# A helical minibinder against cytidine deaminase

A histidine, able both to pack with its ring and to form hydrogen bonds, distinguished this site on cytidine deaminase. It lay on a helical surface of charged and aliphatic residues, beside a polar loop.

Target sequence: MIIFYRKAFSMKVYELSDKDKELIEAALEMEKQNHDYGLHYRVVACALRCGNGEVYRGINIGKIHNSCAEYVAFGAAISNGQREFDTIVAVHAEAKNNIVTPCGNCRQLMMEYCPDIFVIINDETGKPVKVRARELLPYAYEEIIINDC

Starting binder, 70 residues: NDDEFYERLAFFQIDLFEFDLEKIKKMPDKKELLKELIKRGNYILERSKEYEEAAKKMKKAQERAEKALQ

Predicted starting complex, target first:
């Protein structure tokens, strides 16, 4: 007996608010201001809205050893005392609707600090939506905790 | 509205294209970079075609890039 069963799973997606569209534009402004920095015009910019509404931004840095724009934005937010995170978006001029999905390192970072943060992405039809970060990295790496009680 | 938002996204892409064009034109080794830029410009044209003002701006920018390649 051969069983071909693959249940179609759809992530729960949410529509963008006006504040989310403003966040995308804040990231694009950061990219525009810094577009001349990267080799081959590969600047990625990120905007991160925290729980209190404050926004932190960053661009990717480095060549061989690098930090994604998301790491830079989180670094700025955390260094300024932020501990609650609401929504994040990364942008690149050549991406569809300018929006890029986070890389695996950044997904792991969000799983460690804020698995329920909203991440703005394009859905399968190309429409900008947001999803919880936990939907982007099932079975994320976890520290092994051994209880010897 | 959503149409205004998406048109602004197209204008960001066009602005960055124009910035890159002016930078590449000043490079001594510009030929291959211009070919890559023109390929990128074709994508931006297709994306911008639904927005009259963005499409006009992008068409002019692409023509400038093609002329610079000659």
């Amino acid at each position: 007996m051969i069983i071909f069963y693959r249940k179609a799973f759809s992530m729960k997606v949410y529509e963008l608010s006006d504040k989310d569209k403003e966040l995308i534009e804040a990231a694009l402004e950061m990219e525009k201001q810094n577009h001349d920095y990267g080799l081959h015009y590969r600047v990625v910019a990120c905007a991160l809205r925290c729980g209190n509404g404050e926004v932190y931004r960053g661009i990717n840095i480095g060549k061989i050893h690098n930090s994604c724009a998301e790491y830079v934005a989180f670094g700025a937010a955390i260094s300024n005392g932020q501990r609650e995170f609401d929504t994040i978006v990364a942008v690149h001029a050549e991406a569809k609707n300018n929006i890029v999905t986070p890389c695996g390192n950044c997904r792991q970072l969000m799983m460690e600090y804020c698995p329920d943060i909203f991440v703005i992405i394009n859905d399968e039809t190309g429409k900008p939506v947001k999803v919880r970060a936990r939907e982007l990295l099932p079975y994320a790496y976890e520290e092994i905790i051994i209880n010897d009680c | 509205n959503d149409d205004e938002f998406y048109e602004r996204l197209a204008f960001f892409q066009i602005d960055l294209f124009e910035f890159d064009l002016e930078k590449i034109k000043k490079m001594p080794d510009k030929k291959e970079l211009l070919k890559e830029l023109i390929k990128r410009g074709n994508y931006i044209l297709e994306r911008s075609k639904e927005y009259e003002e963005a499409a006009k701006k992008m068409k002019k920018a692409q023509e400038r890039a093609e002329k610079a390649l000659q």

All structures and outcomes came from comparing computed interfaces, not from measurement. Each mutant carried substitutions in the template, the best binder so far.

## Phenylalanine 5 to tyrosine

Phe5, in the binder's first helix, lay against target Lys21, Ile24 and Glu25. The tyrosine mutant showed reduced predicted binding. It had no reliable pose; the added hydroxyl may have been poorly accommodated near Ile24.

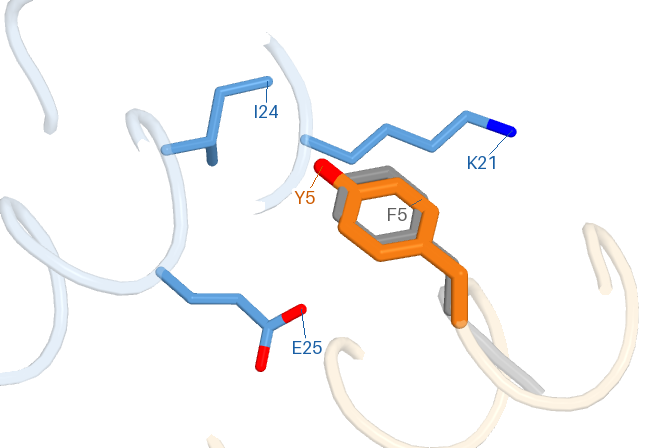
Phenylalanine 5 (gray) to tyrosine (orange), with target Lys21, Ile24 and Glu25 (blue). The close-ups each come from a single predicted structure, whose polar contacts are dashed; the description keeps to bonds found in a majority of the models.

## Phenylalanine 5 to isoleucine, glutamine 13 to phenylalanine

Phe5 covered that same patch, while Gln13 hydrogen-bonded to the backbone of target Ala93. The pair was expected to weaken binding greatly. Docking was uncertain, and losing either the ring or the hydrogen bond could have been responsible.

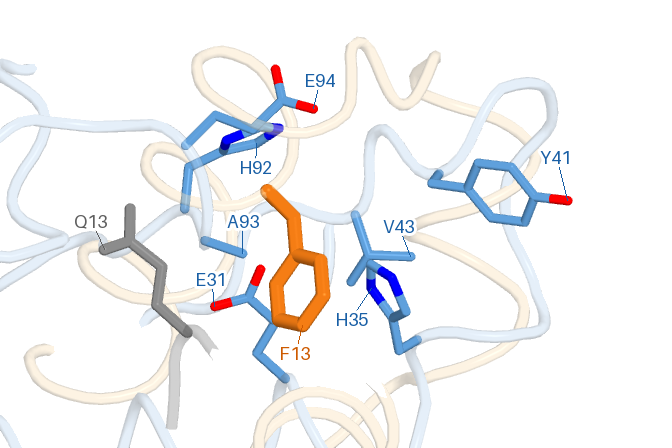
Glutamine 13 to phenylalanine, overlaid on the template's pose near target His35 and Ala93.

## Methionine 27 to phenylalanine

Met27, in a binder loop, made no persistent target contact. The predicted effect of phenylalanine was about neutral, and the template was retained. The ring likewise found no lasting partner, and binder Arg47 lost its hydrogen bond to target Asn98 at little apparent cost.

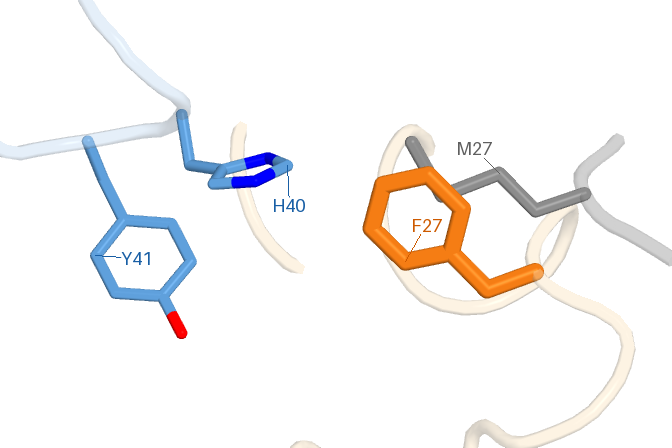
Methionine 27 to phenylalanine, with target His40 and Tyr41.

## Arginine 8 to glutamate, aspartate 20 to isoleucine

Arg8 formed a salt bridge with target Glu25, and Asp20 hydrogen-bonded to target His35. These substitutions sharply lowered modelled affinity. No dependable pose emerged, but glutamate would plausibly repel Glu25, and an isoleucine side chain cannot hydrogen-bond.

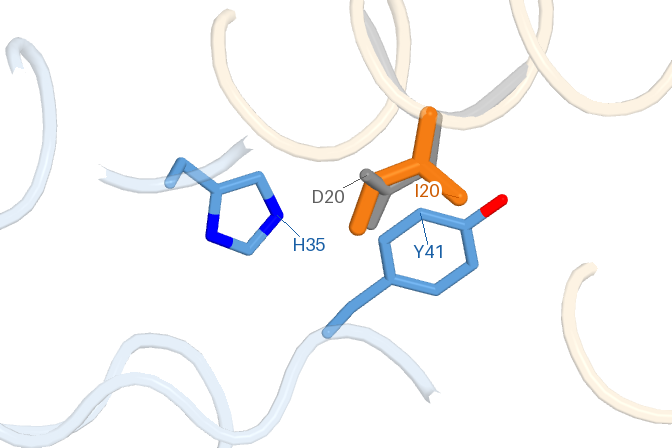
Aspartate 20 to isoleucine, overlaid on the template's pose near target His35 and Tyr41.

## Phenylalanine 12 to arginine

Phe12 rested on target Leu28 and Lys32. Arginine was predicted to leave the binder holding less tightly. Its placement was unresolved; a flexible cation probably suited the leucine and the positive lysine less than a ring did.

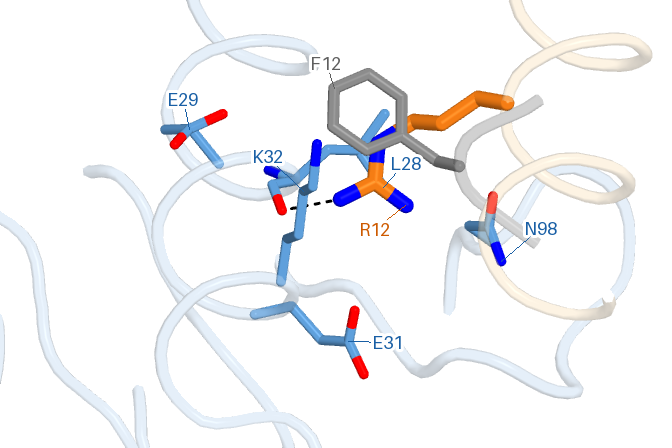
Phenylalanine 12 to arginine, with target Leu28, Glu31 and Lys32.

## Tyrosine 6 to isoleucine, arginine 8 to lysine

Tyr6 touched target Pro128, and Arg8 paired with target Glu25. The mutant showed essentially unchanged predicted binding and was not adopted. Ile6 kept the proline contact and Lys8 the salt bridge, suggesting that both roles tolerated other side chains. Elsewhere, binder Asp2 and Lys23 gained salt bridges while Asp15 lost its own.

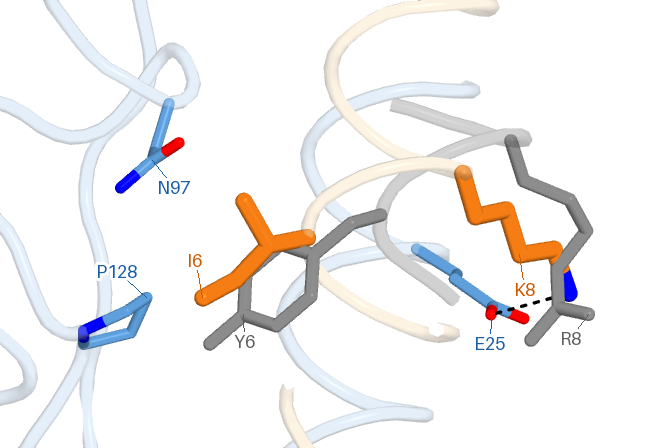
Tyrosine 6 to isoleucine and arginine 8 to lysine, with target Glu25 and Pro128.

## Aspartate 15 to glutamine

Asp15 formed a salt bridge with target Lys32. Glutamine was expected to leave binding much as it was, so the template stood. It only grazed Lys32, suggesting that the bridge contributed little, as is common where water competes for charges.

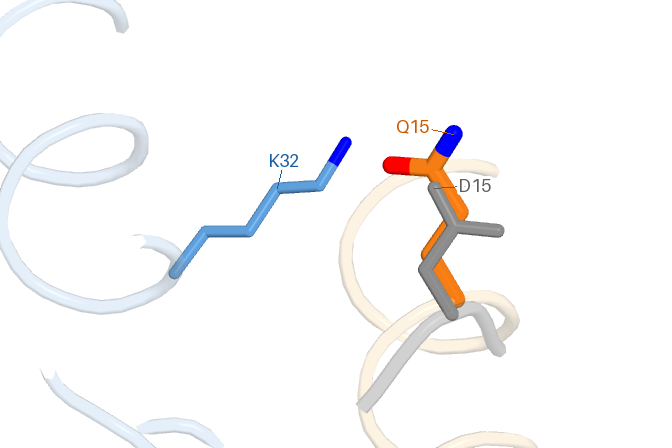
Aspartate 15 to glutamine, with target Lys32.

## Arginine 40 to leucine, tyrosine 43 to glutamine

In the binder's second helix, Arg40 formed a salt bridge with target Glu94, and Tyr43 brushed target Ala95 and Lys96. The computed effect was strongly negative. No pose was trustworthy; depriving Glu94 of its partner was one plausible cause, though neither substitution was tested alone.

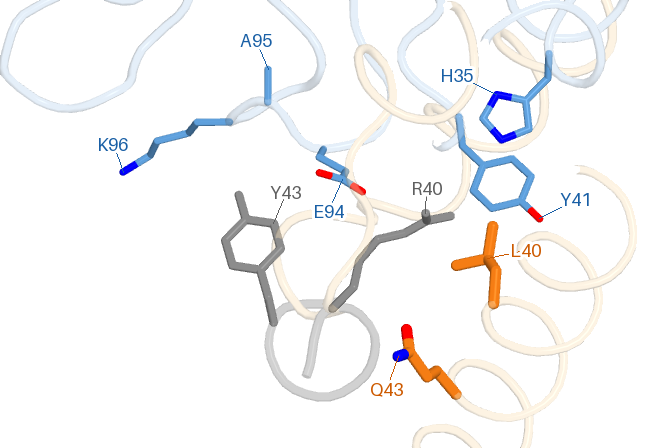
Arginine 40 to leucine and tyrosine 43 to glutamine, overlaid on the template's pose near target Glu94 and Lys96.

## Leucine 9 to isoleucine, aspartate 20 to valine

Leu9 lightly touched target Ile24, Leu28, Asn97 and Asn98, while Asp20 engaged target His35. Together the substitutions greatly lowered predicted affinity. The contacts could not be assigned, but valine cannot supply aspartate's hydrogen bond, and two beta-branched residues may have destabilized the helix.

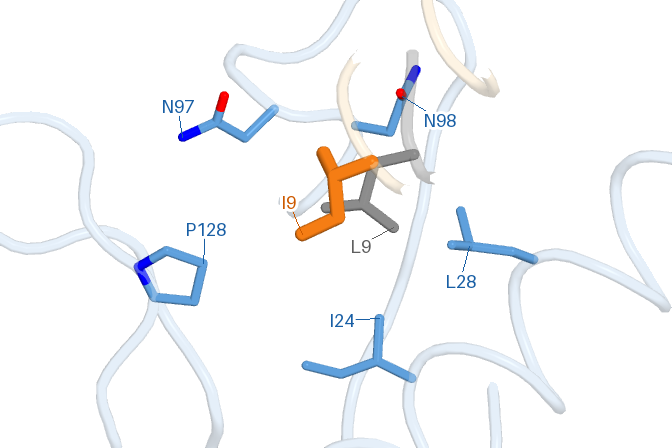
Leucine 9 to isoleucine, with target Ile24, Leu28 and Asn97.

## Glutamine 13 to asparagine, phenylalanine 19 to methionine

Gln13 bonded to the backbone of target Ala93, and Phe19 lay against target His35 and Asp36. The pair was predicted to tighten binding, and this mutant became the template. Asn13 hydrogen-bonded to target Asn98 and Met19 met target Lys32, although binder Arg40 lost its salt bridge. Either the shorter amide or the flexible methionine may have fitted better.

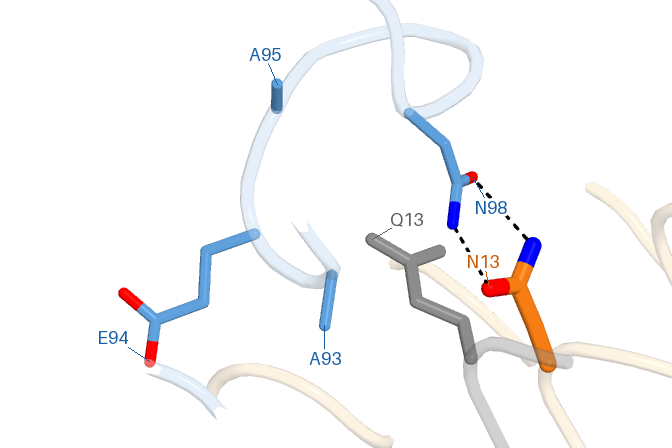
Glutamine 13 to asparagine, with target Ala93 and Asn98.

## Phenylalanine 12 to isoleucine, asparagine 13 to tyrosine

Phe12 spanned target Leu28 and Lys32, and Asn13 bonded to target Asn98. The mutant showed greatly reduced predicted binding. Ile12 reached only Leu28, while Tyr13 pressed against Leu28 and Asn98 without the hydrogen bond. The added bulk apparently could not make up for the lost contacts.

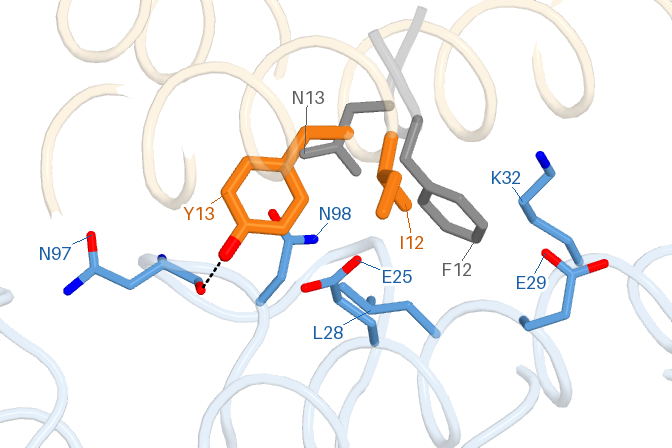
Phenylalanine 12 to isoleucine and asparagine 13 to tyrosine, with target Leu28, Lys32 and Asn98.

## Leucine 33 to tryptophan, arginine 40 to phenylalanine

From the second helix, Leu33 grazed target Tyr41 and Arg40 leaned on target Glu94. The two aromatics were expected to weaken binding severely. Without a reliable pose, crowding and the loss of positive charge near Glu94 both remained possible causes.

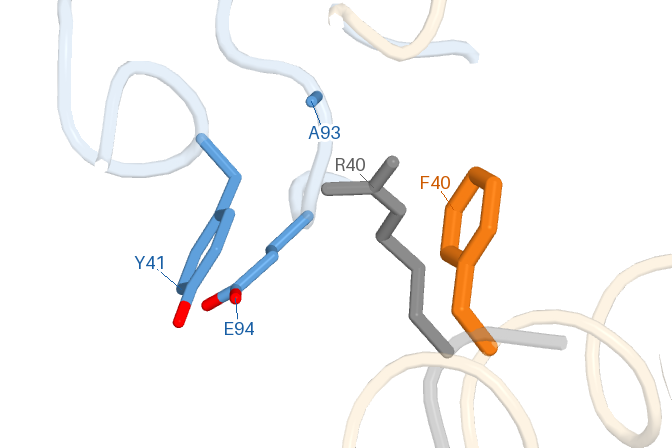
Arginine 40 to phenylalanine, overlaid on the template's pose near target Tyr41 and Glu94.

## Phenylalanine 12 to histidine, arginine 40 to lysine

Phe12 covered target Leu28 and Lys32, while Arg40 touched target Glu94. The computed effect was positive, and both substitutions entered the template. His12 preserved the ring's packing and added a hydrogen bond to target Glu31; Lys40 restored the salt bridge to Glu94. Either polar contact could have explained the gain.

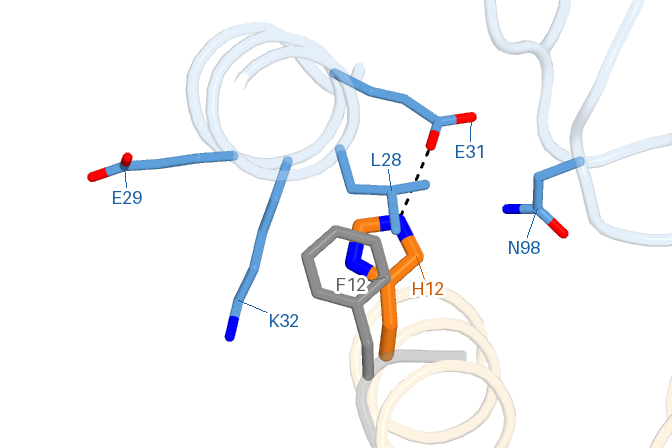
Phenylalanine 12 to histidine, with target Leu28, Glu31 and Lys32.

## Leucine 9 to histidine, leucine 33 to methionine

Leu9 now nestled against target Leu28, Asn97 and Asn98, and Leu33 against target Leu39. Replacing both lowered modelled affinity steeply. His9 hydrogen-bonded to the Asn97 backbone, and Met33 had no stable contact. The new bond probably failed to repay the lost nonpolar packing.

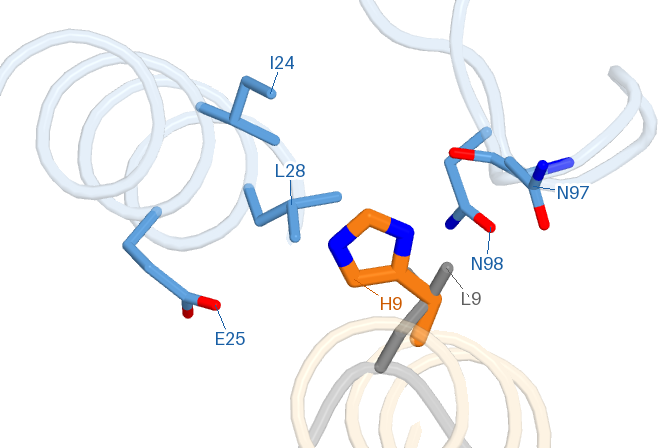
Leucine 9 to histidine, with target Leu28, Asn97 and Asn98.

## Aspartate 20 to asparagine

Asp20 touched and hydrogen-bonded to target His35. Asparagine was predicted to loosen binding. It kept both interactions, although binder Met19 lost the contact it had by then made with His35. A charged carboxylate may have partnered the histidine better than a neutral amide.

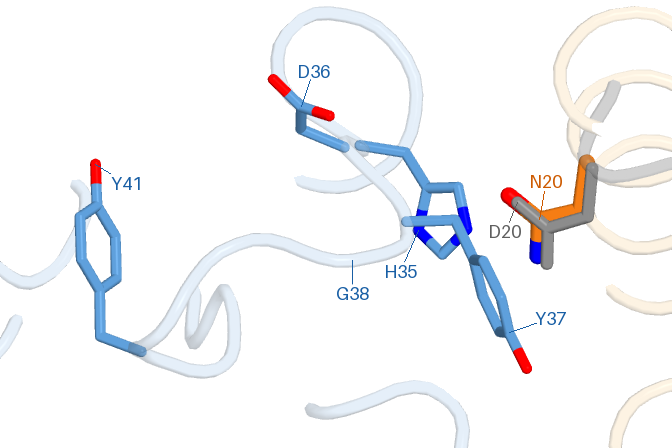
Aspartate 20 to asparagine, with target His35 and Tyr41.

## Alanine 10 to valine

Ala10, in the first helix, had no lasting target contact. The valine mutant showed improved predicted binding and became the template. Val10 also stayed clear of the target, so direct contacts did not explain the gain. It may have adjusted the helices: binder Asn13 gained a hydrogen bond to the target's Ala93 backbone, and binder Arg47 bonded to target Asn98 while leaving the like-charged target Lys96.

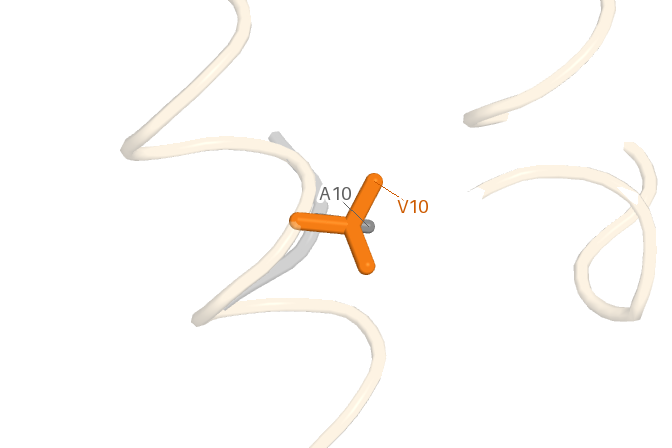
Alanine 10 to valine, with no target residue near enough to draw.

## Asparagine 13 to glutamine, leucine 16 to glutamine

Asn13 bonded to target Ala93 and Asn98, and Leu16 sat among target Glu31, Lys32 and His35. The glutamines were expected to weaken binding greatly. Gln13 touched Ala93 but lost both hydrogen bonds; Gln16 bonded to Glu31 and touched His35 and Ala93 but left Lys32. Weaker loop anchoring or burial of a polar group may have been responsible.

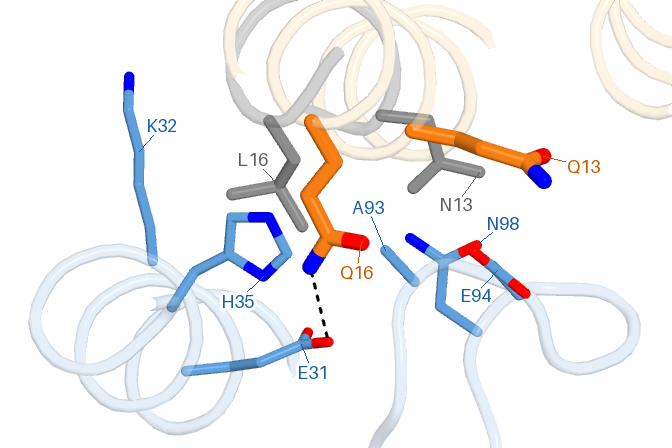
Asparagine 13 and leucine 16 to glutamine, with target Glu31, His35, Ala93 and Asn98.

## What the predictions favored

The best design combined alanine 10 to valine, phenylalanine 12 to histidine, glutamine 13 to asparagine, phenylalanine 19 to methionine and arginine 40 to lysine. Its interface was confidently modelled, and its predicted binding far exceeded that of the starting binder.

Final sequence: NDDEFYERLVFHNIDLFEMDLEKIKKMPDKKELLKELIKKGNYILERSKEYEEAAKKMKKAQERAEKALQ

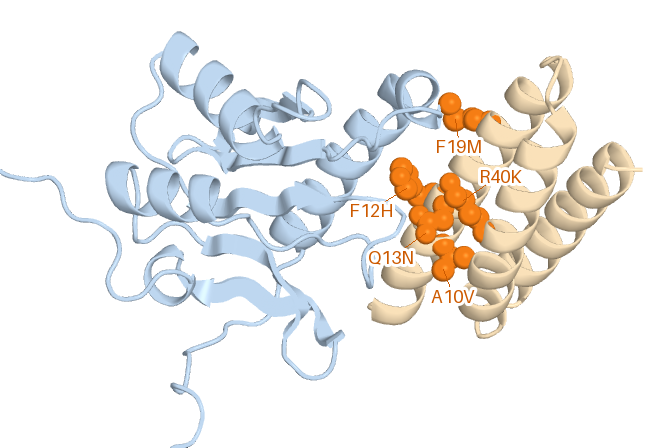
The final complex, with the target pale blue, the binder pale orange and substituted side chains as orange spheres.

Along the target's helical surface, the predictions favored binder phenylalanine at 5, a ring at 12, and aspartate at 20 facing target His35. Valine at 10 helped, apparently indirectly. Evidence from paired substitutions, and so less certain, supported leucines at 9 and 16, histidine at 12, asparagine at 13 against the target loop, methionine at 19, and cations at 8 and 40 opposite target Glu25 and Glu94.

Binder positions 6, 15 and 27 tolerated the changes tried. The predictions disfavored tyrosine at 5, arginine at 12 and loss of charge at 20, along with pairs that placed polar residues at 9 or 16, aromatics at 13, or nonpolar residues at 40.